# Designing a minibinder against 5-hydroxyisourate hydrolase

The target was bacterial 5-hydroxyisourate hydrolase.

Target sequence: MDNHSSPITTHVLDTARGRPAAGIPVSLHLHSDGSWQELARGITNQDGKITDLLRESKLRPGRYRLTFETEIYLAQSGKPFFPEVEIVFEIHDPAQHYHVPGS

Starting binder: QYSFVRRGDQEVKVRALIEGDIIYISVAIKDGNNIFLFIVQSSPEEARRSLERAERYIDSLEPESEEEEEFKEELRRAFEILKEAVEAFIEALQ

Predicted starting complex, target first:
Amino acid sequence: MDNHSSPITTHVLDTARGRPAAGIPVSLHLHSDGSWQELARGITNQDGKITDLLRESKLRPGRYRLTFETEIYLAQSGKPFFPEVEIVFEIHDPAQHYHVPGS
Amino acid sequence: QYSFVRRGDQEVKVRALIEGDIIYISVAIKDGNNIFLFIVQSSPEEARRSLERAERYIDSLEPESEEEEEFKEELRRAFEILKEAVEAFIEALQ
Repeated sequence: MDNHSSPITTHVLDTARGRPAAGIPVSLHLHSDGSWQELARGITNQDGKITDLLRESKLRPGRYRLTFETEIYLAQSGKPFFPEVEIVFEIHDPAQHYHVPGS
Repeated sequence: QYSFVRRGDQEVKVRALIEGDIIYISVAIKDGNNIFLFIVQSSPEEARRSLERAERYIDSLEPESEEEEEFKEELRRAFEILKEAVEAFIEALQ
């Protein structure tokens, strides 16, 4: 487990142009008591990455949401049908036994 | 229009639609600590060419550590998922 500047990293690629997508705002939220609390924000760099989204060394167990605010970027080449792209994921307690069918 | 697919250790979310002559595809893939987002917004004909450009960009990455080599391998695996999704969507349009 290497020393990342953030416990989660992102890379955004504009496939239509064949290059990284710079300038996309990204936010990270933690699910808590039926709502989402923002933990961090960043903007993708010229490599399409965010290298320091969180200033913490690791994510504690929980349900997280990463949101890419793609509207302005996509509006450059058409109607931004995907003004946001979100992915929800879970970080699990290492002591918890976990087996997921269907892999 | 969301689909969620688990492929081994990867979690994949695909959105795709067409409006007029433009396809709109996003593919988000979580693989371990890395989350990749691929965005396609172009004509179907241009989308195929864009996959070639994107692959060349990925191949051009020069990892400087073992971690970056693993990242590049993960990115390539994620890109294969994108290629399959884009080609399948375009084929369904023709």

All structures and binding effects were computed, not measured.

## The first helix and the strands

Step 1 made Ser50→Gly in the binder's first helix, where serine rested against target Thr15 and Ala16. Predicted engagement of the target intensified, and the mutation was kept. Glycine only grazed those residues and target Gly18, suggesting that this loop left little room for a side chain.

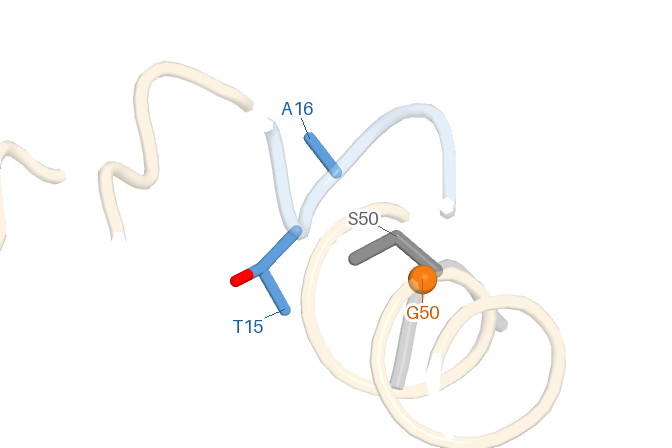
Ser50→Gly, with the old side chain in gray, the new residue in orange, and target Thr15 and Ala16 in blue. Throughout, dashed lines are the polar contacts of just the one model drawn; the text counts only contacts that most of the models share.

Step 2 made Ile39→Leu in the binder's fourth strand. Isoleucine touched target Tyr73 and formed backbone hydrogen bonds with Leu13 and Thr15. With leucine in place, the binder was predicted to outbind the best design so far, and the mutation was kept. Leucine preserved the bonds and packed against target Thr70 and Leu74, so its different branching probably fitted better.

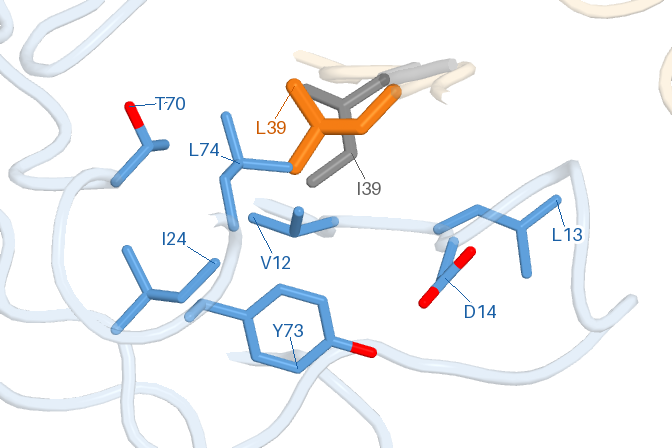
Ile39→Leu among target Thr70, Tyr73 and Leu74.

Step 3 made Arg15→Glu in the binder's second strand, where arginine lay against target Phe82 and hydrogen-bonded to the Glu84 backbone. In the modelled complex, the variant bound about as favorably as the best design so far and was set aside. Glutamate kept the packing without the bond, which apparently contributed little.

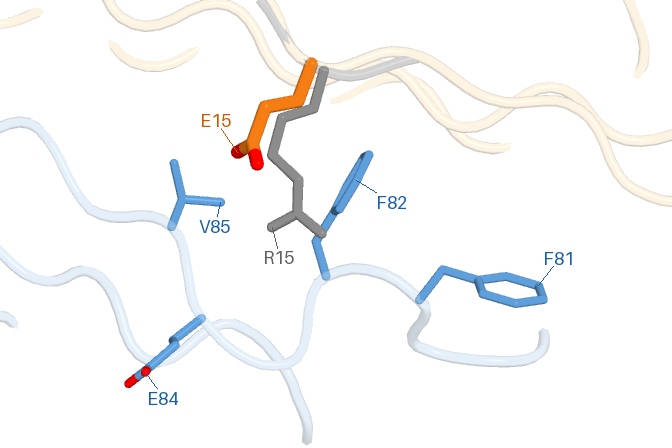
Arg15→Glu beside target Phe82 and Glu84.

Step 4 made Gln41→Asn in the fourth strand, where glutamine hydrogen-bonded to target Leu74 and Ser77. Predicted affinity stood roughly level with that of the best design so far, so glutamine stayed. The shorter amide bonded to target Arg17 and Ser77, probably an even trade.

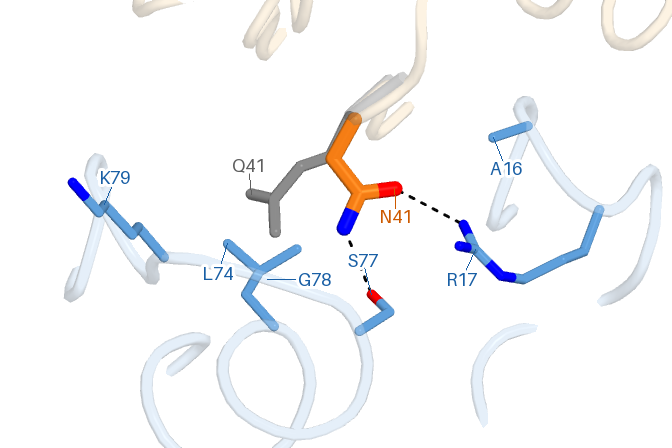
Gln41→Asn near target Arg17, Leu74 and Ser77.

Step 5 combined Ser26→Gln in the third strand with Ala54→Thr in the first helix. Serine touched target Phe82, and alanine touched target Thr15. Computed engagement strengthened, and both mutations were carried forward. Glutamine additionally reached target Val85, while threonine hydrogen-bonded to the target's Thr15 backbone. Binder Tyr24 also gained a bond to the backbone of target Lys79, although some contacts elsewhere were lost. Longer reach or new hydrogen bonds may have helped, but neither mutation was tested alone.

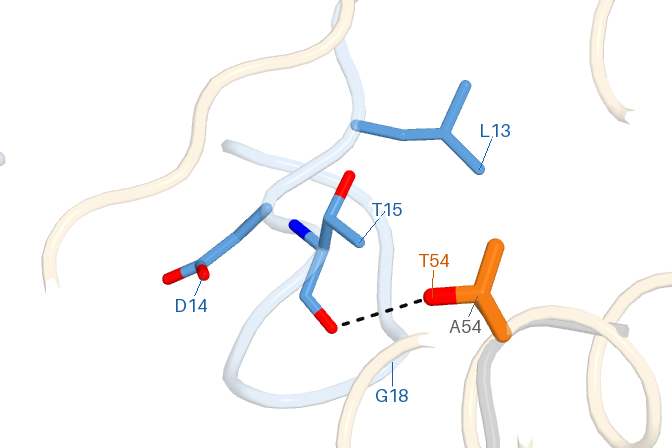
Ala54→Thr beside target Leu13 and Thr15.

## The paired strand and neighboring helices

Step 6 combined Thr54→Tyr with Phe71→Gln in the second helix. Threonine bonded to target Thr15, and phenylalanine lay against target His11 and Lys49. With both mutations, the binder was predicted to fall far short of the best design so far, and they were dropped. Tyrosine contacted target Leu13 and Gly18 without the bond, while glutamine merely brushed Lys49. Crowding at position 54 or lost aromatic packing at 71 could have been responsible.

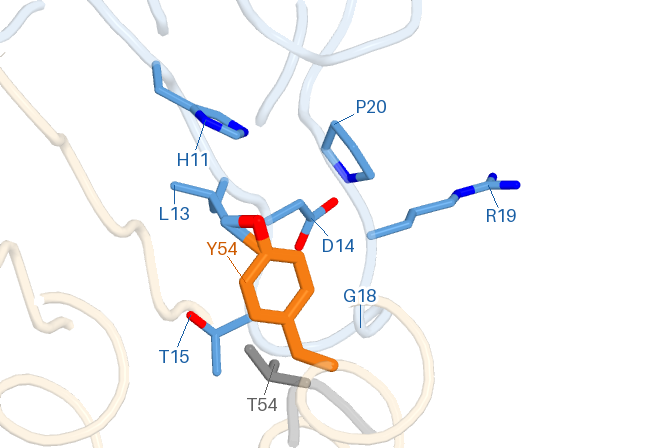
Thr54→Tyr near target Leu13, Thr15 and Gly18.

Step 7 made Asn34→Thr and Leu37→Pro in the fourth strand. Asparagine hydrogen-bonded to target Thr9. Leucine paired its backbone with target His11 and Leu13 and nestled against Val12, Phe68 and Val85. The modelled variant bound far less favorably than the best design so far and was discarded. Threonine kept its bond and proline the nonpolar contacts, but both backbone bonds at position 37 vanished. Proline lacks an amide hydrogen and fits strands poorly, making it the likelier cause.

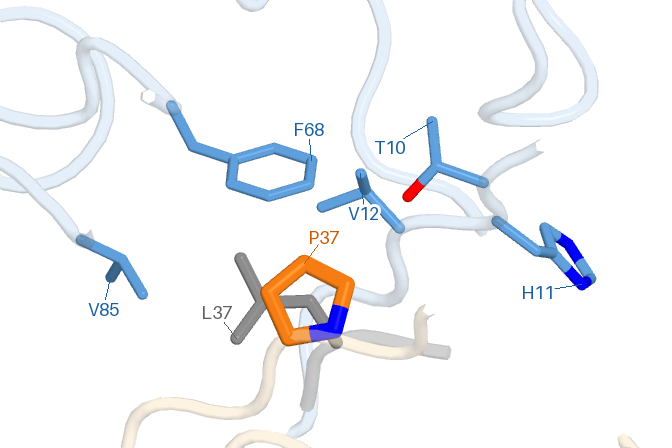
Leu37→Pro among target His11, Val12, Phe68 and Val85.

Step 8 paired Phe36→Lys in the fourth strand with Leu82→Arg in the second helix. The old residues touched target His11 and Thr15, respectively. Predicted affinity stood far below that of the best design so far, and neither mutation was kept. Lysine scarcely reached His11, arginine still touched Thr15, and binder Leu39 lost contact with target Thr70 and Leu74. Placing charges where nonpolar groups had packed was probably costly.

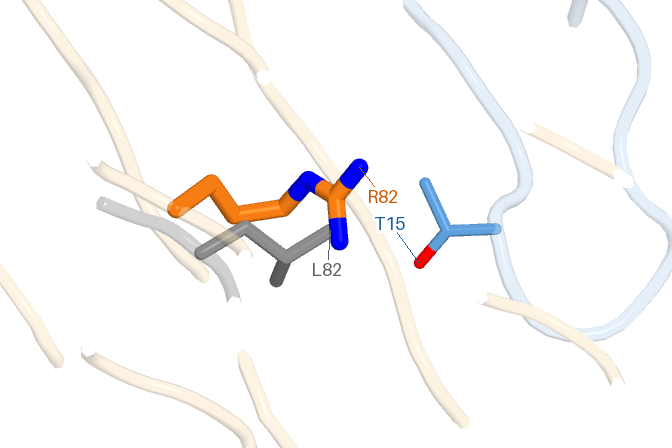
Leu82→Arg beside target Thr15.

Step 9 combined Leu37→Thr and Thr54→Lys, replacing the leucine against target Val12, Phe68 and Val85 and the threonine bonded to target Thr15. Predicted engagement waned sharply, and the pair was rejected. The binder could not be placed reliably on the target, so no contacts were available to explain the loss.

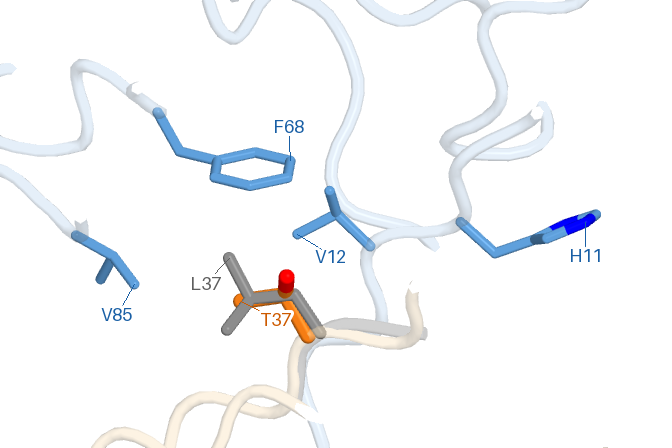
Leu37→Thr with target Val12, Phe68 and Val85.

## The flanks of the interface

Step 10 made Lys13→Trp and Glu19→Arg in the binder's second strand. Lysine only skimmed target Glu86, as glutamate did target Phe81. With these mutations, the binder was expected to outbind the best design so far, and both were kept. Tryptophan lay against target Ile87 and Phe89, arginine against Phe81, and binder Tyr2 gained contacts with target Val85 and Glu86. Covering more nonpolar surface plausibly helped, though each mutation's share remained unknown.

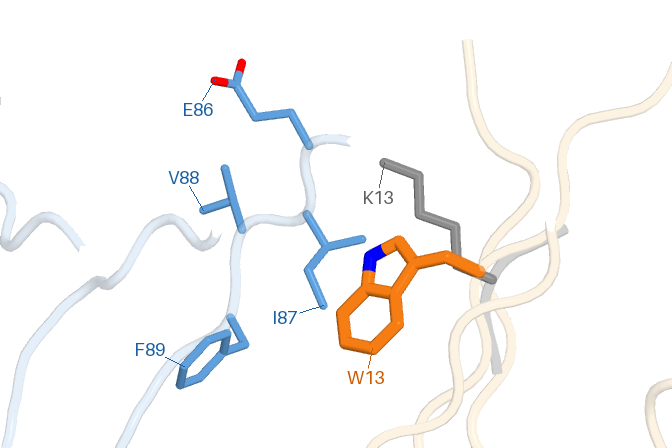
Lys13→Trp near target Glu86, Ile87 and Phe89.

Step 11 made Glu67→Gln at a second-helix position with no lasting target contact. The modelled variant bound about as favorably as the best design so far and was not retained. Glutamine made no lasting contact either, so the charge there probably mattered little.

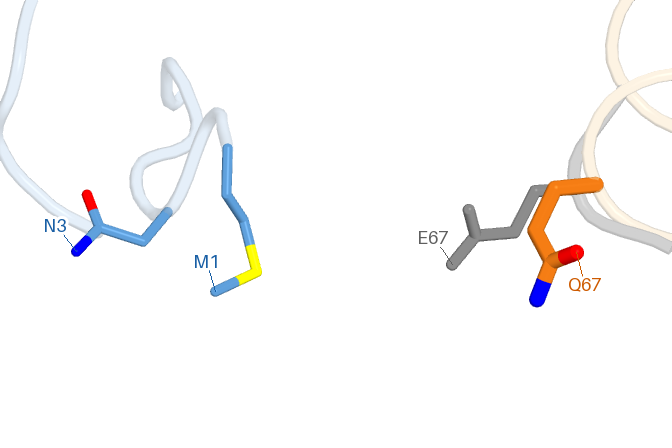
Glu67→Gln with target Met1 and Asn3.

Step 12 made Gly50→Tyr, where glycine grazed target Thr15, Ala16 and Gly18. Computed affinity stood below that of the best design so far, so glycine stayed. Tyrosine pressed against Thr15 and Ala16, but binder Gln41 and Leu82 lost contacts. With glycine favored over both serine and tyrosine, a side chain here seemed to hinder the binder's seating.

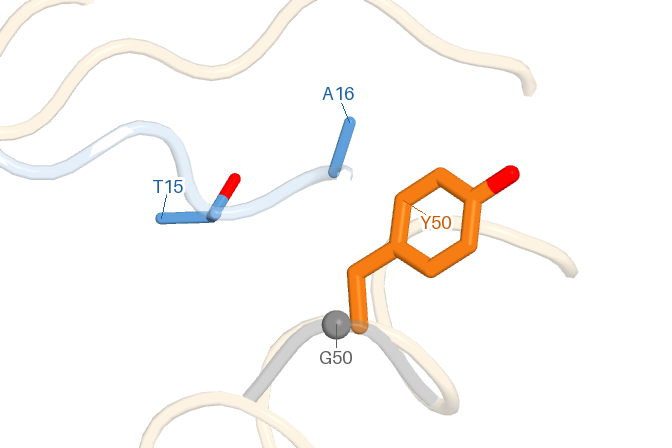
Gly50→Tyr beside target Thr15 and Ala16.

## The hydrophobic core and adjoining loop

Step 13 combined Lys30→Glu in the third strand with Leu37→Asn. Lysine touched target Phe89, and leucine touched target Val12, Phe68 and Val85. Predicted engagement weakened greatly, and both mutations were dropped. Glutamate still met Phe89, while asparagine kept the backbone bonds but lost Val85. Burying a polar amide among nonpolar groups was a likely penalty, although the charge reversal may have contributed.

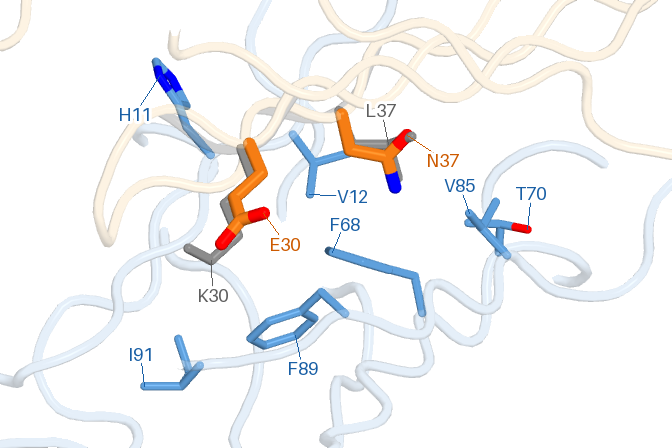
Leu37→Asn and Lys30→Glu with target Val12, Phe68, Val85 and Phe89.

Step 14 made Arg53→Leu in the first helix and Glu68→Leu in the second. Arginine bonded to the backbone of target Ala16 and leaned on Arg17; glutamate had no persistent target contact. With both leucines, the binder was predicted to roughly match the best design so far, which was left unchanged. Binder Leu53 kept only the Arg17 contact and binder Leu68 gained none, suggesting that the bond was dispensable.

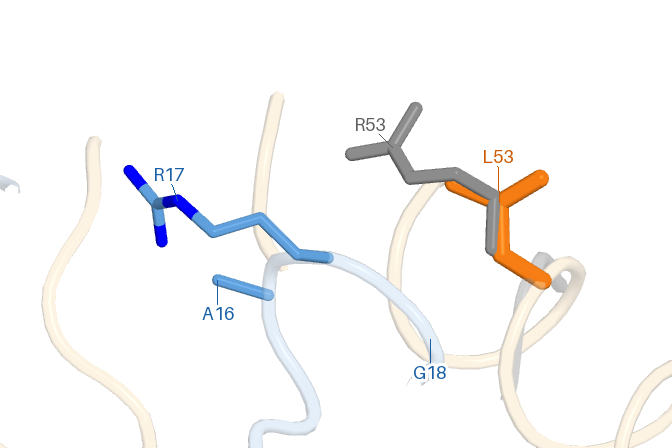
Arg53→Leu beside target Ala16 and Arg17.

Step 15 paired Val40→Thr in the fourth strand with Arg53→Lys. Valine touched target Thr15, and arginine met target Ala16 and Arg17. In the modelled complex, the variant bound about as favorably as the best design so far and was set aside. Threonine hydrogen-bonded to Thr15, while lysine kept Arg17 but lost the Ala16 bond. The effects may have been small or may have cancelled.

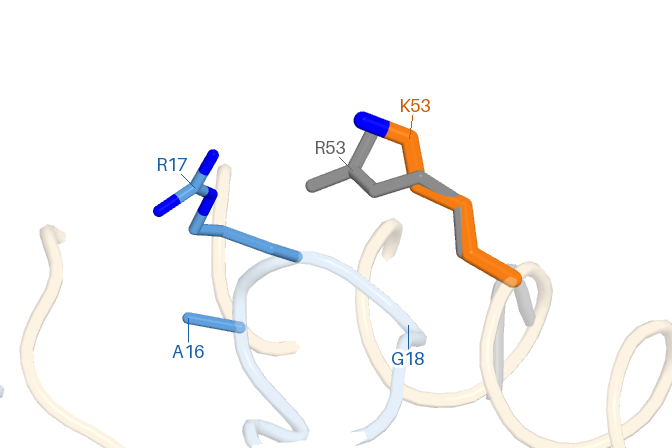
Arg53→Lys near target Ala16, Arg17 and Gly18.

Step 16 combined Ile35→Leu in the fourth strand with Thr54→Val. Isoleucine paired its backbone with target Thr9 and His11 and touched Ile8, Leu66, Ile87 and Phe89; threonine bonded to target Thr15. Predicted affinity stood about level with that of the best design so far, and neither mutation was adopted. Leucine preserved the pairing and exchanged target Ile8 and Phe89 for Phe68, while valine replaced threonine's bond with packing. Both sites apparently tolerated residues of similar size.

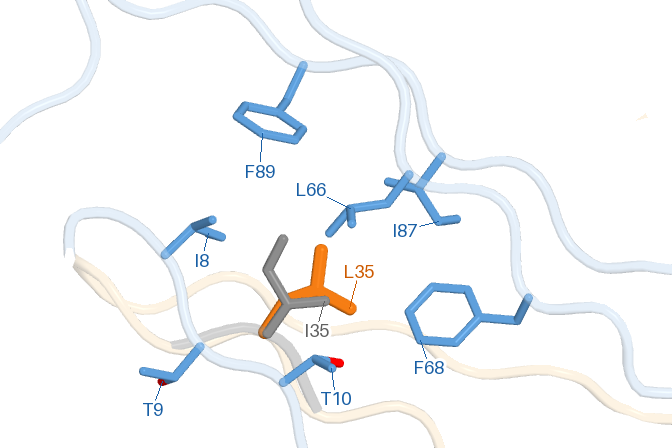
Ile35→Leu among target Ile8, Leu66, Phe68, Ile87 and Phe89.

Step 17 made Gln26→Leu and Leu37→Ala. Glutamine touched target Phe82 and Val85, and leucine touched target Val12, Phe68 and Val85. Computed engagement waned, and the pair was discarded. Binder Leu26 preserved glutamine's contacts, whereas alanine kept the backbone bonds but no longer reached Val85. An underfilled pocket was the likelier explanation, though the mutations were not separated.

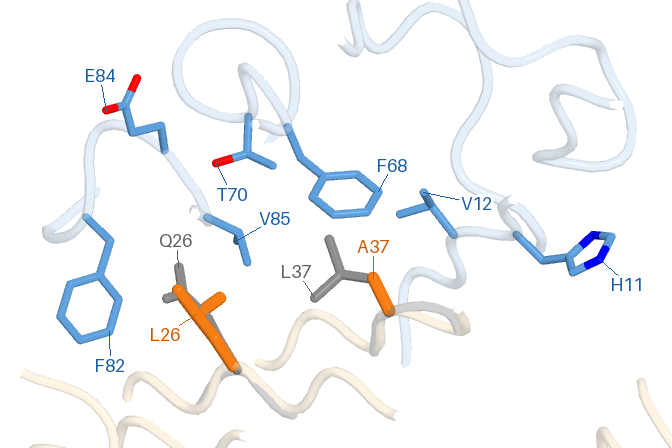
Leu37→Ala and Gln26→Leu with target Val12, Phe68, Phe82 and Val85.

## The interface as a whole

The best design overall emerged from step 10 and was predicted to bind far better than the starting binder. It carried Lys13→Trp, Glu19→Arg, Ser26→Gln, Ile39→Leu, Ser50→Gly and Ala54→Thr.

Final binder: QYSFVRRGDQEVWVRALIRGDIIYIQVAIKDGNNIFLFLVQSSPEEARRGLERTERYIDSLEPESEEEEEFKEELRRAFEILKEAVEAFIEALQ

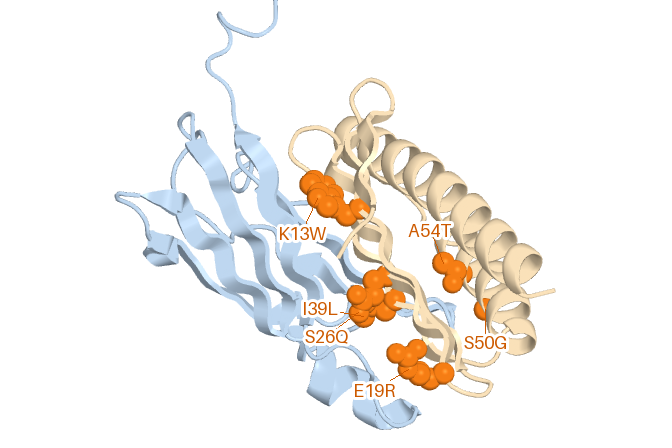
The final complex, with the target in pale blue, the binder in pale orange and the changed side chains as orange spheres.

The predictions favored a binder strand paired with the target's backbone from Thr9 to Thr15, with aliphatic side chains at binder positions 35, 37 and 39 filling the hydrophobic core. Leucine was preferred to isoleucine at 39. Every variant replacing binder Leu37 fared worse, although each carried a second mutation.

Around that strand, the predictions favored glycine at binder position 50, a compact residue such as threonine or valine at 54, and retention of binder Phe36, Phe71 and Leu82. They also favored covering target Phe81, Phe82, Val85, Ile87 and Phe89 with large or long side chains, as binder Trp13, Arg19 and Gln26 did. Apart from the glycine, these preferences rested on paired mutations. The substitutions tried at binder positions 15, 40, 41, 53, 67 and 68 made little difference.

The modelled results argued against proline in the paired strand, small or polar residues at 37, bulk at 50 or 54, and charged or polar replacements for the binder's interface phenylalanines and leucines.